# Fitting a nanobody to a Nitrosopumilus cyclin family protein

An asparagine, able to both donate and accept hydrogen bonds, sits amid leucines and charged residues on a helical face of the target, a cyclin family protein from Nitrosopumilus sp. All structures and binding changes here are predicted, not measured.

Target sequence: MDSSLLNYYGRLREGLALSDLTMNHAILIHEKVLNSKFRNGFDPFVLASSCVYIASRYRDTPRTLKQVSTIGGIPRKDIARCYRLLRKNSIEIGIVLPDSYNSDPDLKDWR

Starting nanobody: QVQLVESGGGLVQAGGSLRLSCAASGIISSILSMGWYRQAPGKERELVAGIIISLGFTYYADSVKGRFTISRDNAKNTVYLQMNSLKPEDTAVYYCAAMGRNIRLEQYWGQGTQVTVSS

Predicted starting complex, target first:
């Protein structure tokens, strides 16, 4: 990751008040994607936003797509698209996502 | 299976400096991040500084920004905390911690090293 992407993660951490556990979880997901065949399949800032979204929900401190989009400046639809692709390929990438029972209302509005 | 050993604590006057070291051993490839936490008597353990090993990304508690610097020596599997401009409120037991590359982010802790800052 370059310095601009690391600064972006810092903005999300501060703006969303992410815990150390959630921040490290998001980074772990990001590393797993970069070590998979999907390493070049995502804009890095869209991917970072989706990793934070996933981690926050997994750790039962959920942030909505709207909250992440507002702080990060990435359109909700781009975050949602990335999330759905990560979910579809989660076994191959080696990530675990929260189940559909904890669905984000913002996510249901995006195709 | 990661073991962490801290060193470098001690007594220092306000305005002084200390450098803490944390040596990691065991399955080093399983470590995602390392960092420093501190706990003063009667208070909760709090983050001081952390580093994501693969990325070199560092982060700090607001109370230590500009005074403390975390760094690492990859060859020795060691992280350092350089503590400058020390204040009496920095007095605490300082713990090295690591987070593992697993879904639960399993944490490993050192035994702690005392830092005492006198006025």
């Amino acid at each position: 990751m370059d310095s601009s992407l690391l600064n972006y993660y810092g903005r999300l951490r501060e703006g969303l008040a992410l815990s150390d556990l959630t921040m490290n979880h998001a980074i772990l997901i990001h590393e797993k994607v970069l070590n998979s065949k999907f390493r070049n399949g995502f804009d890095p800032f869209v991917l970072a936003s989706s990793c934070v979204y996933i981690a926050s929900r997994y750790r039962d401190t959920p942030r909505t797509l709207k909250q992440v989009s507002t702080i990060g400046g990435i359109p909700r639809k781009d975050i949602a698209r990335c999330y759905r692709l990560l979910r579809k390929n989660s076994i191959e990438i080696g990530i675990v996502l929260p189940d559909s029972y904890n669905s984000d209302p913002d996510l249901k509005d995006w195709r | 299976q990661v073991q962490l050993v801290e060193s470098g604590g001690g007594l220092v006057q306000a305005g002084g400096s200390l450098r803490l070291s944390c040596a990691a051993s065991g399955i080093i490839s399983s470590i995602l991040s390392m960092g420093w936490y501190r706990q003063a008597p009667g208070k909760e353990r709090e983050l001081v500084a952390g580093i994501i090993i693969s990325l070199g990304f560092t982060y700090y508690a607001d109370s230590v920004k500009g005074r403390f610097t975390i760094s690492r020596d990859n060859a020795k599997n060691t992280v350092y905390l350089q503590m400058n401009s020390l204040k009496p409120e920095d007095t605490a037991v300082y713990y090295c911690a690591a987070m593992g590359r697993n879904i639960r982010l399993e944490q490993y802790w050192g035994q702690g090293t005392q830092v005492t800052v006198s006025s």

Numbering runs sequentially along each chain, without an antibody scheme. That asparagine is the target's N24. Each round mutates the reference, the best nanobody so far, and is compared with it.

## Round 1

Is the variant with L to I at position 32, Y to L at 59 and L to Y at 105 worth pursuing for binding?

Prediction: No, it binds far worse, with no reliable pose. All three original residues touch the target's N24. Leucine cannot make the hydrogen bond that the binder's Y59 supplies, which may contribute.

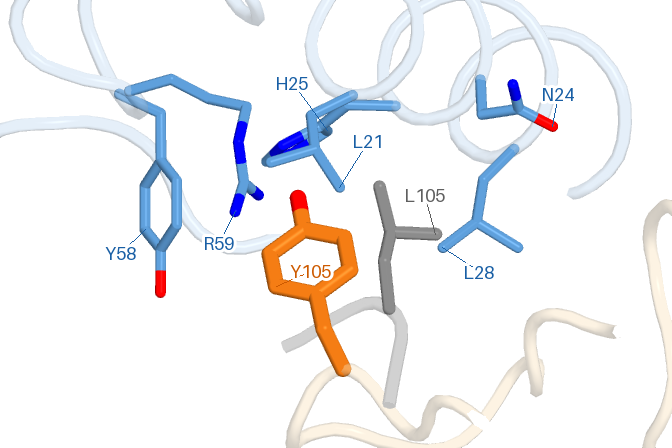
L to Y at 105, overlaid on the reference pose near target L21, N24 and H25, with the old side chain gray, the new orange and target residues blue. The close-ups each come from a single predicted structure, whose polar contacts are dashed; some don't hold up in repeat predictions, and the text doesn't count them.

## Round 2

Do L to Y at position 55, Y to Q at 59 and R to T at 101 improve binding, or are they a liability?

Prediction: They are a major liability, leaving the placement uncertain. The binder's L55 lies against target M1, L6 and I27. Losing Y59's ring beside target D20, or R101's salt bridge to target E31, could matter as much as disturbing that nonpolar patch.

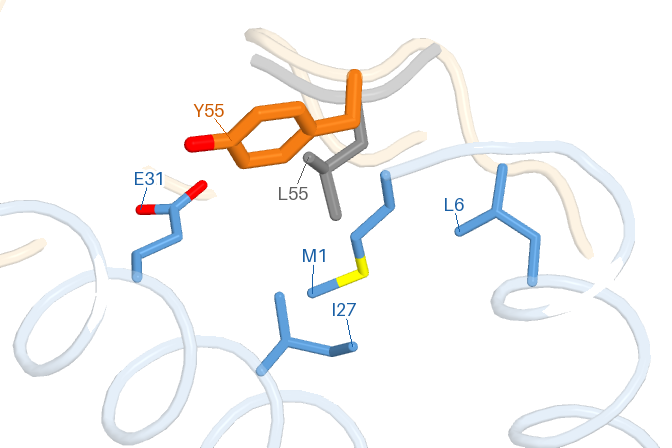
L to Y at 55, overlaid on the reference pose near target M1, L6 and I27.

## Round 3

With I to L at position 52 and F to L at 57, is the nanobody expected to keep, gain or lose binding?

Prediction: Likely to lose much of it, and no clear pose emerges. In CDR2, I52 only grazes target N24 and I27, while F57 rests on target L6 and M23. A smaller leucine may cover that greasy surface poorly.

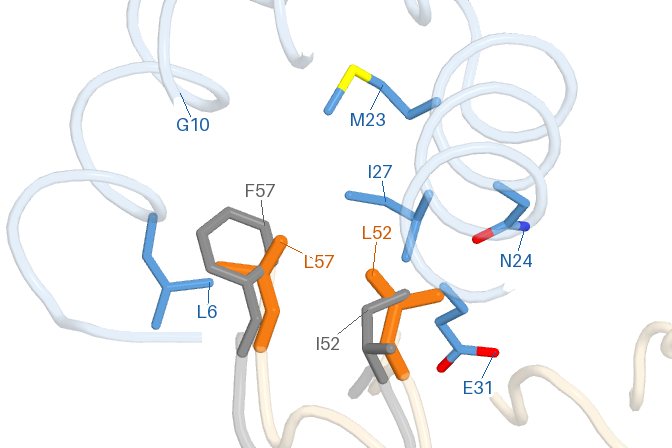
F to L at 57 and I to L at 52, near target L6, M23, N24 and I27.

## Round 4

Does the variant with I to R at position 53 and N to S at 102 merit pursuing?

Prediction: No, binding is much weaker and the pose doubtful. The binder's I53 has no stable contact and N102 merely brushes target L28, so contacts do not explain the loss.

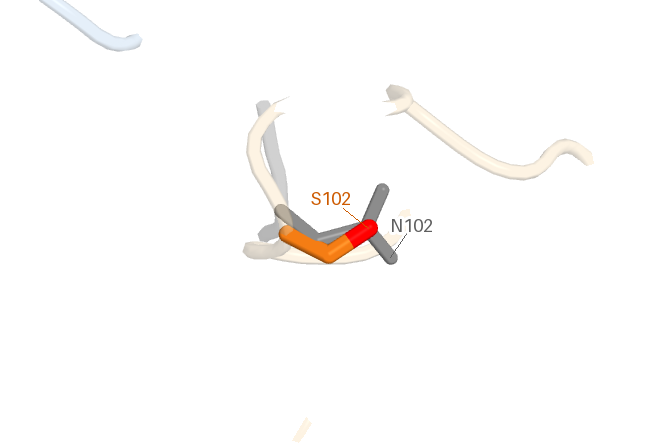
N to S at 102, with no target residue near enough to draw.

## Round 5

Do S to Y at position 33, M to L at 99 and N to T at 102 help binding or hinder it?

Prediction: They improve it greatly, and this variant becomes the reference. Binder position 33 gives up its hydrogen bond to target N24, and Y33 finds no lasting partner. The binder's L99 retains N24 from methionine's contacts with target D20, L21 and N24, while T102 still skims target L28.

The nanobody also shifts. Its L32 moves from target N24 to L28 and E31, and its S54 gains a hydrogen bond to target N35. Its L47 leaves target D20, and its L55 leaves target M1. The new placement may explain the gain, but no single mutation can be credited.

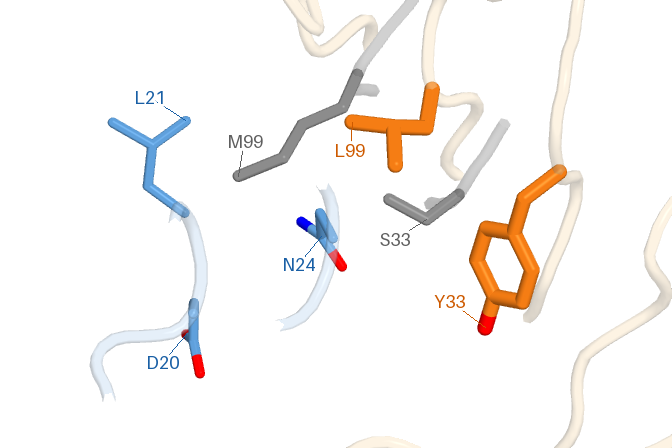
M to L at 99 and S to Y at 33, near target D20, L21 and N24.

## Round 6

Should L to F at position 55, G to N at 56 and I to P at 103 keep, gain or lose binding?

Prediction: A large loss is likely, with no dependable pose. The binder's L55 now touches target E31 and L34, and G56 has no regular partner. In CDR3, I103 nestles against target H25 and Y58, and its backbone hydrogen-bonds to target R59. Proline may distort that arrangement.

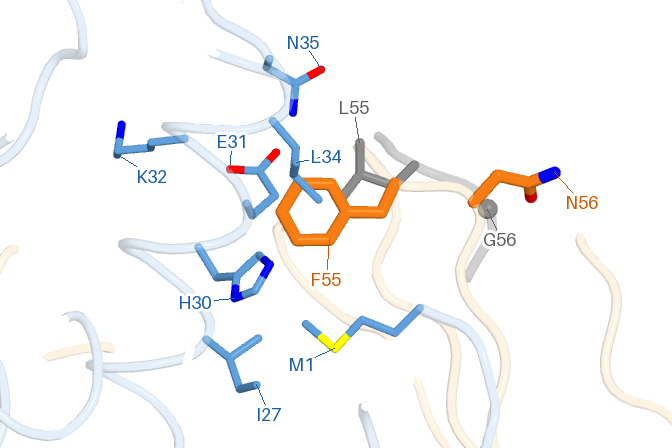
L to F at 55 and G to N at 56, overlaid on the reference pose near target H30, E31 and L34.

## Round 7

Is the variant with L to I at position 32, T to E at 102 and L to R at 105 worth pursuing?

Prediction: No, it binds far worse and cannot be placed reliably. The binder's L105 lies along target L21, N24, H25 and L28, where a charge may be costly to bury. Isoleucine's branching could also alter how binder position 32 meets target L28.

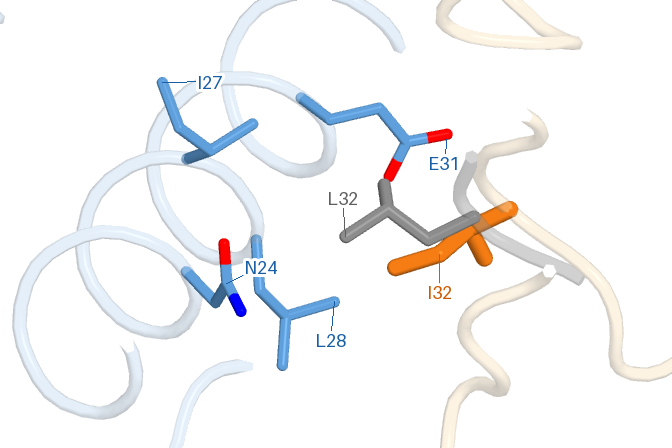
L to I at 32, overlaid on the reference pose near target L28 and E31.

## Round 8

Are I to L at position 52, T to L at 102 and I to Y at 103 an improvement or a liability?

Prediction: A severe liability, with the pose unresolved. The binder's I52 and T102 make only glancing contacts, so suspicion falls on position 103, where tyrosine may fit poorly beside target H25 and Y58.

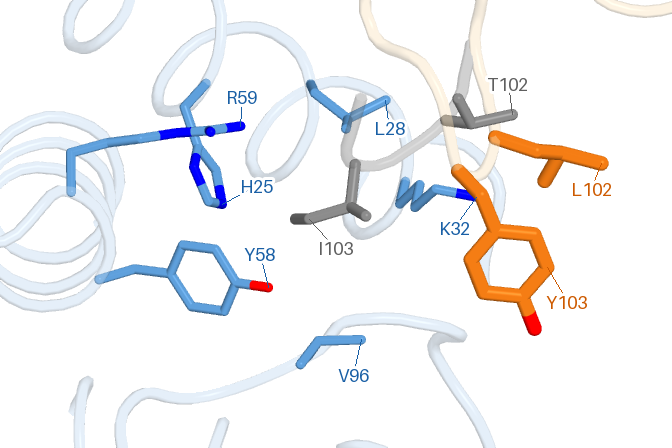
I to Y at 103 and T to L at 102, overlaid on the reference pose near target H25, L28 and Y58.

## Round 9

Is binding expected to hold, rise or fall with I to A at position 52, T to W at 102 and I to Y at 103?

Prediction: Likely to fall sharply, without a trustworthy pose. Alanine shortens a side chain near target I27, and two large rings may crowd CDR3 near target L28 and Y58. Tyrosine at 103 recurs, but is never tested alone.

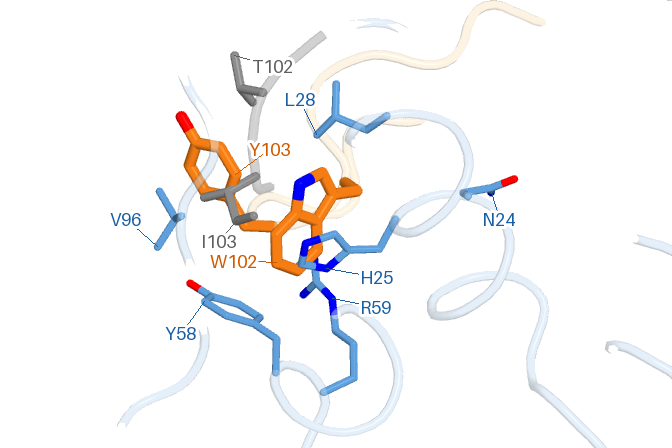
T to W at 102 and I to Y at 103, overlaid on the reference pose near target H25, L28 and Y58.

## Round 10

Is it worth pursuing L to F at position 55 with G to N at 56?

Prediction: No, binding is far poorer and the placement unclear. Round 6's pair therefore fails even without proline. The ring may not suit this pose beside target E31 and L34, or CDR2 may need glycine's flexibility.

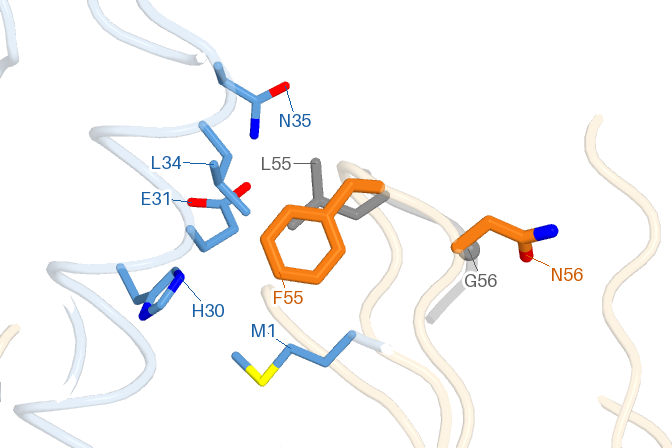
L to F at 55 and G to N at 56, overlaid on the reference pose near target E31, L34 and N35.

## Round 11

Do I to T at position 28 and L to F at 55 improve binding or impair it?

Prediction: They impair it heavily, and no pose is convincing. The binder's I28 has no consistent target contact, and G56 is intact. This suggests that phenylalanine at 55 sits poorly in this particular reference, though threonine could affect CDR1's shape.

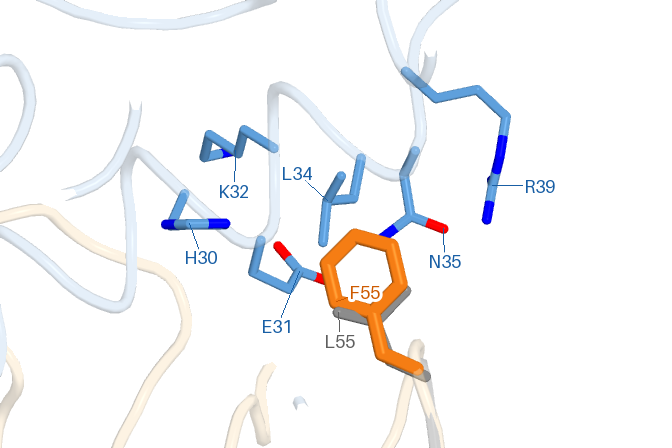
L to F at 55, overlaid on the reference pose near target H30, E31 and L34.

## Round 12

Will L to Y at position 32 and R to F at 101 keep, gain or lose binding?

Prediction: Likely to lose a great deal, with an uncertain pose. Phenylalanine removes the binder's positive charge near target K32, but also its salt bridge to target E31. Tyrosine may crowd the spot that the binder's L32 fills against target L28 and E31.

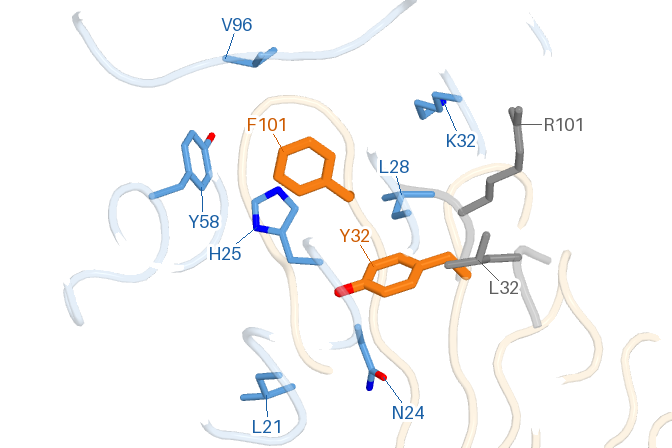
L to Y at 32 and R to F at 101, near target N24, L28 and K32.

## Round 13

Is the variant with L to W at position 32, S to Y at 54 and I to N at 103 worth taking further?

Prediction: No, it binds much worse and has no settled placement. The binder's small S54 hydrogen-bonds to target E31 and N35, and bulky rings at 32 and 54 may obstruct this area. Asparagine also offers less nonpolar surface to target Y58.

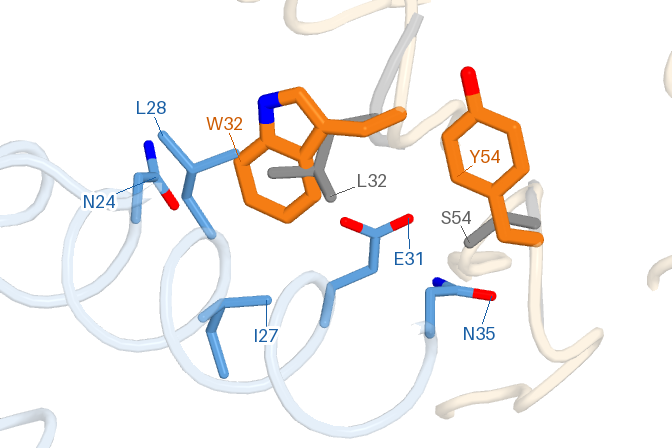
L to W at 32 and S to Y at 54, overlaid on the reference pose near target L28, E31 and N35.

## Round 14

Do Y to S at position 33, T to S at 102 and I to E at 103 improve binding, or are they a liability?

Prediction: They are a large liability, and the pose is in doubt. The binder's Y33 and T102 touch little. Glutamate may be a poor substitute for isoleucine against target H25 and Y58, despite the positive target R59 nearby.

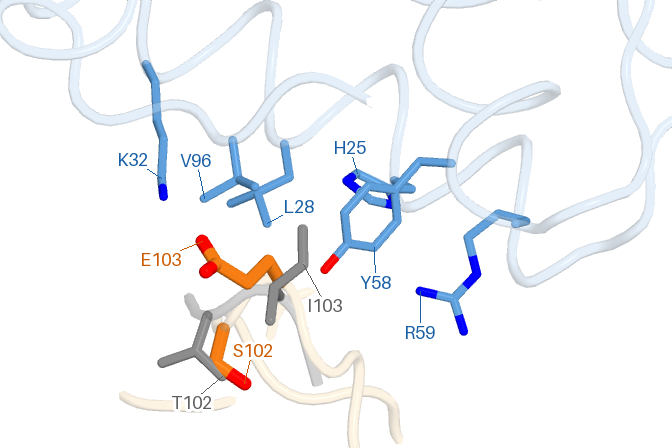
I to E at 103 and T to S at 102, near target H25, Y58 and R59.

## Round 15

Are F to H at position 57, L to A at 99 and L to N at 105 expected to keep, gain or lose binding?

Prediction: Likely to lose heavily, with no secure pose. The binder's F57 meets target M1 and L34, while its L99 and L105 both press on target N24. Smaller or more polar replacements probably weaken this packing.

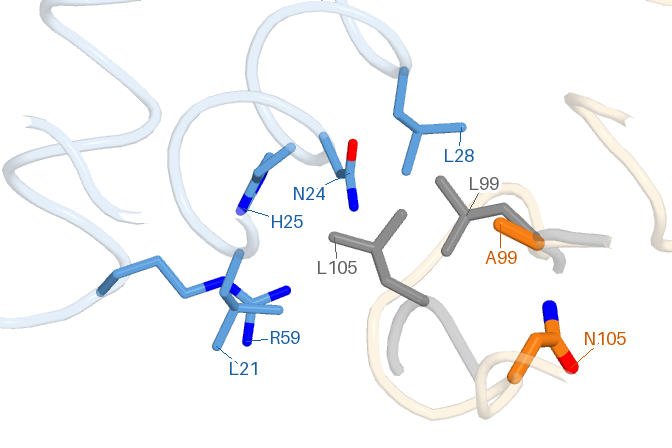
L to N at 105 and L to A at 99, overlaid on the reference pose near target L21, N24 and H25.

## Round 16

Does the variant with L to S at position 55 and I to E at 103 deserve pursuing?

Prediction: No, binding drops steeply and the placement is unreliable. Both mutations replace nonpolar side chains with polar ones, plausibly weakening contact with target L34 in CDR2 and target Y58 in CDR3.

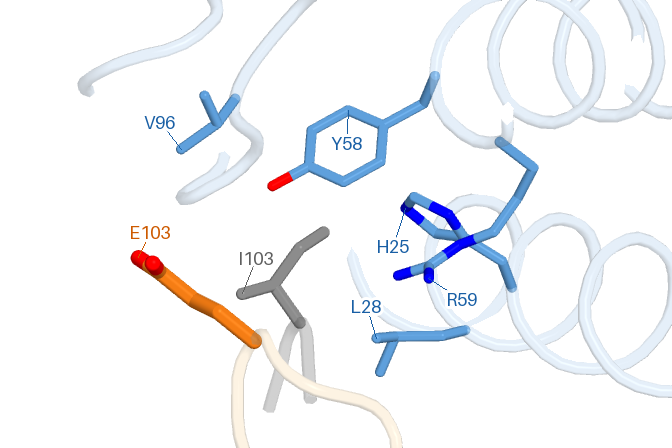
I to E at 103, near target H25, Y58 and R59.

## Round 17

Do Y to S at position 33 and L to F at 55 help binding or hinder it?

Prediction: They improve it greatly, making this the reference. The binder's S33 regains its hydrogen bond to target N24. Where leucine touches target E31 and L34, F55 also reaches target M1, L6, Y9, I27 and H30, a largely nonpolar and aromatic pocket.

The pose shifts again. The binder's L32 and I52 settle against target N24, and its Y37 hydrogen-bonds to target D20. Its L32 leaves target E31, S54 leaves target N35, and F57 leaves target M1. Each mutation appears in earlier losing combinations, so serine may permit a placement in which the ring fits.

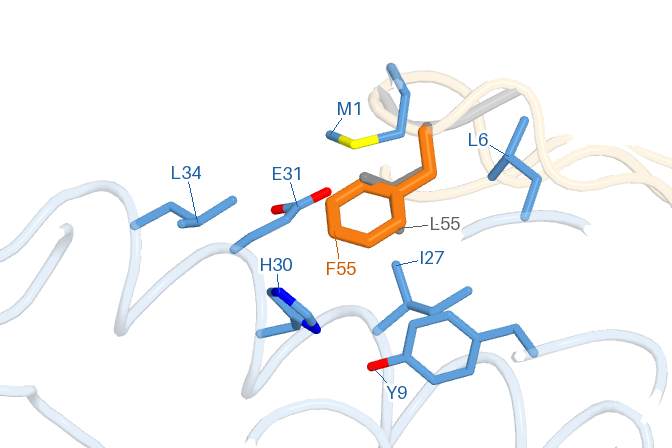
L to F at 55, with the previous binder overlaid on the new pose, near target L6, Y9, I27, H30 and L34.

## What the target wants

The best design comes from round 17, with a confidently modelled interface and far better predicted binding than the start. It carries L to F at position 55, M to L at 99 and N to T at 102.

Final nanobody: QVQLVESGGGLVQAGGSLRLSCAASGIISSILSMGWYRQAPGKERELVAGIIISFGFTYYADSVKGRFTISRDNAKNTVYLQMNSLKPEDTAVYYCAALGRTIRLEQYWGQGTQVTVSS

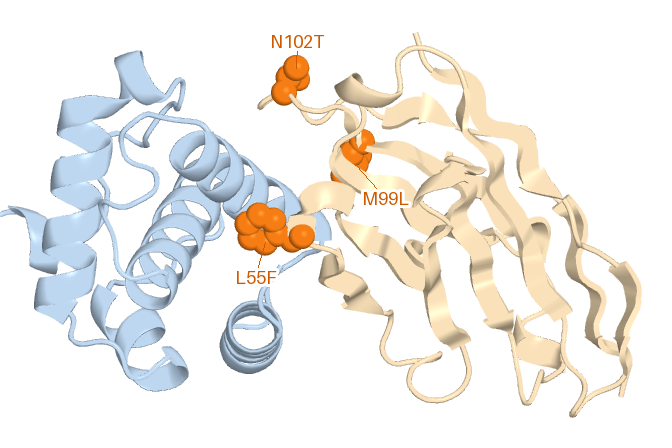
The final complex, with the target pale blue, the binder pale orange and side chains that differ from the start as orange spheres.

The predictions favor surrounding target N24 with hydrogen bonds from the binder's S33 and Y59, and with aliphatic side chains at 32, 52, 99 and 105. They favor phenylalanines at binder positions 55 and 57 for the surface around target L6, Y9 and I27, and isoleucine at 103 against target H25, Y58 and V96.

Polar partners complete the modelled interface. The binder's S54 and R101 engage target E31. In its framework, Y37 bonds to target D20, the Y60 backbone to target R13, and K65 pairs with target E14 despite lying near the like-charged R13.

The predictions disfavor combinations that put charged or polar residues at 103 or 105, add bulk at 32 or 54, remove R101, or pair F55 with Y33. Because every round changes several residues, these preferences remain inferences about individual positions.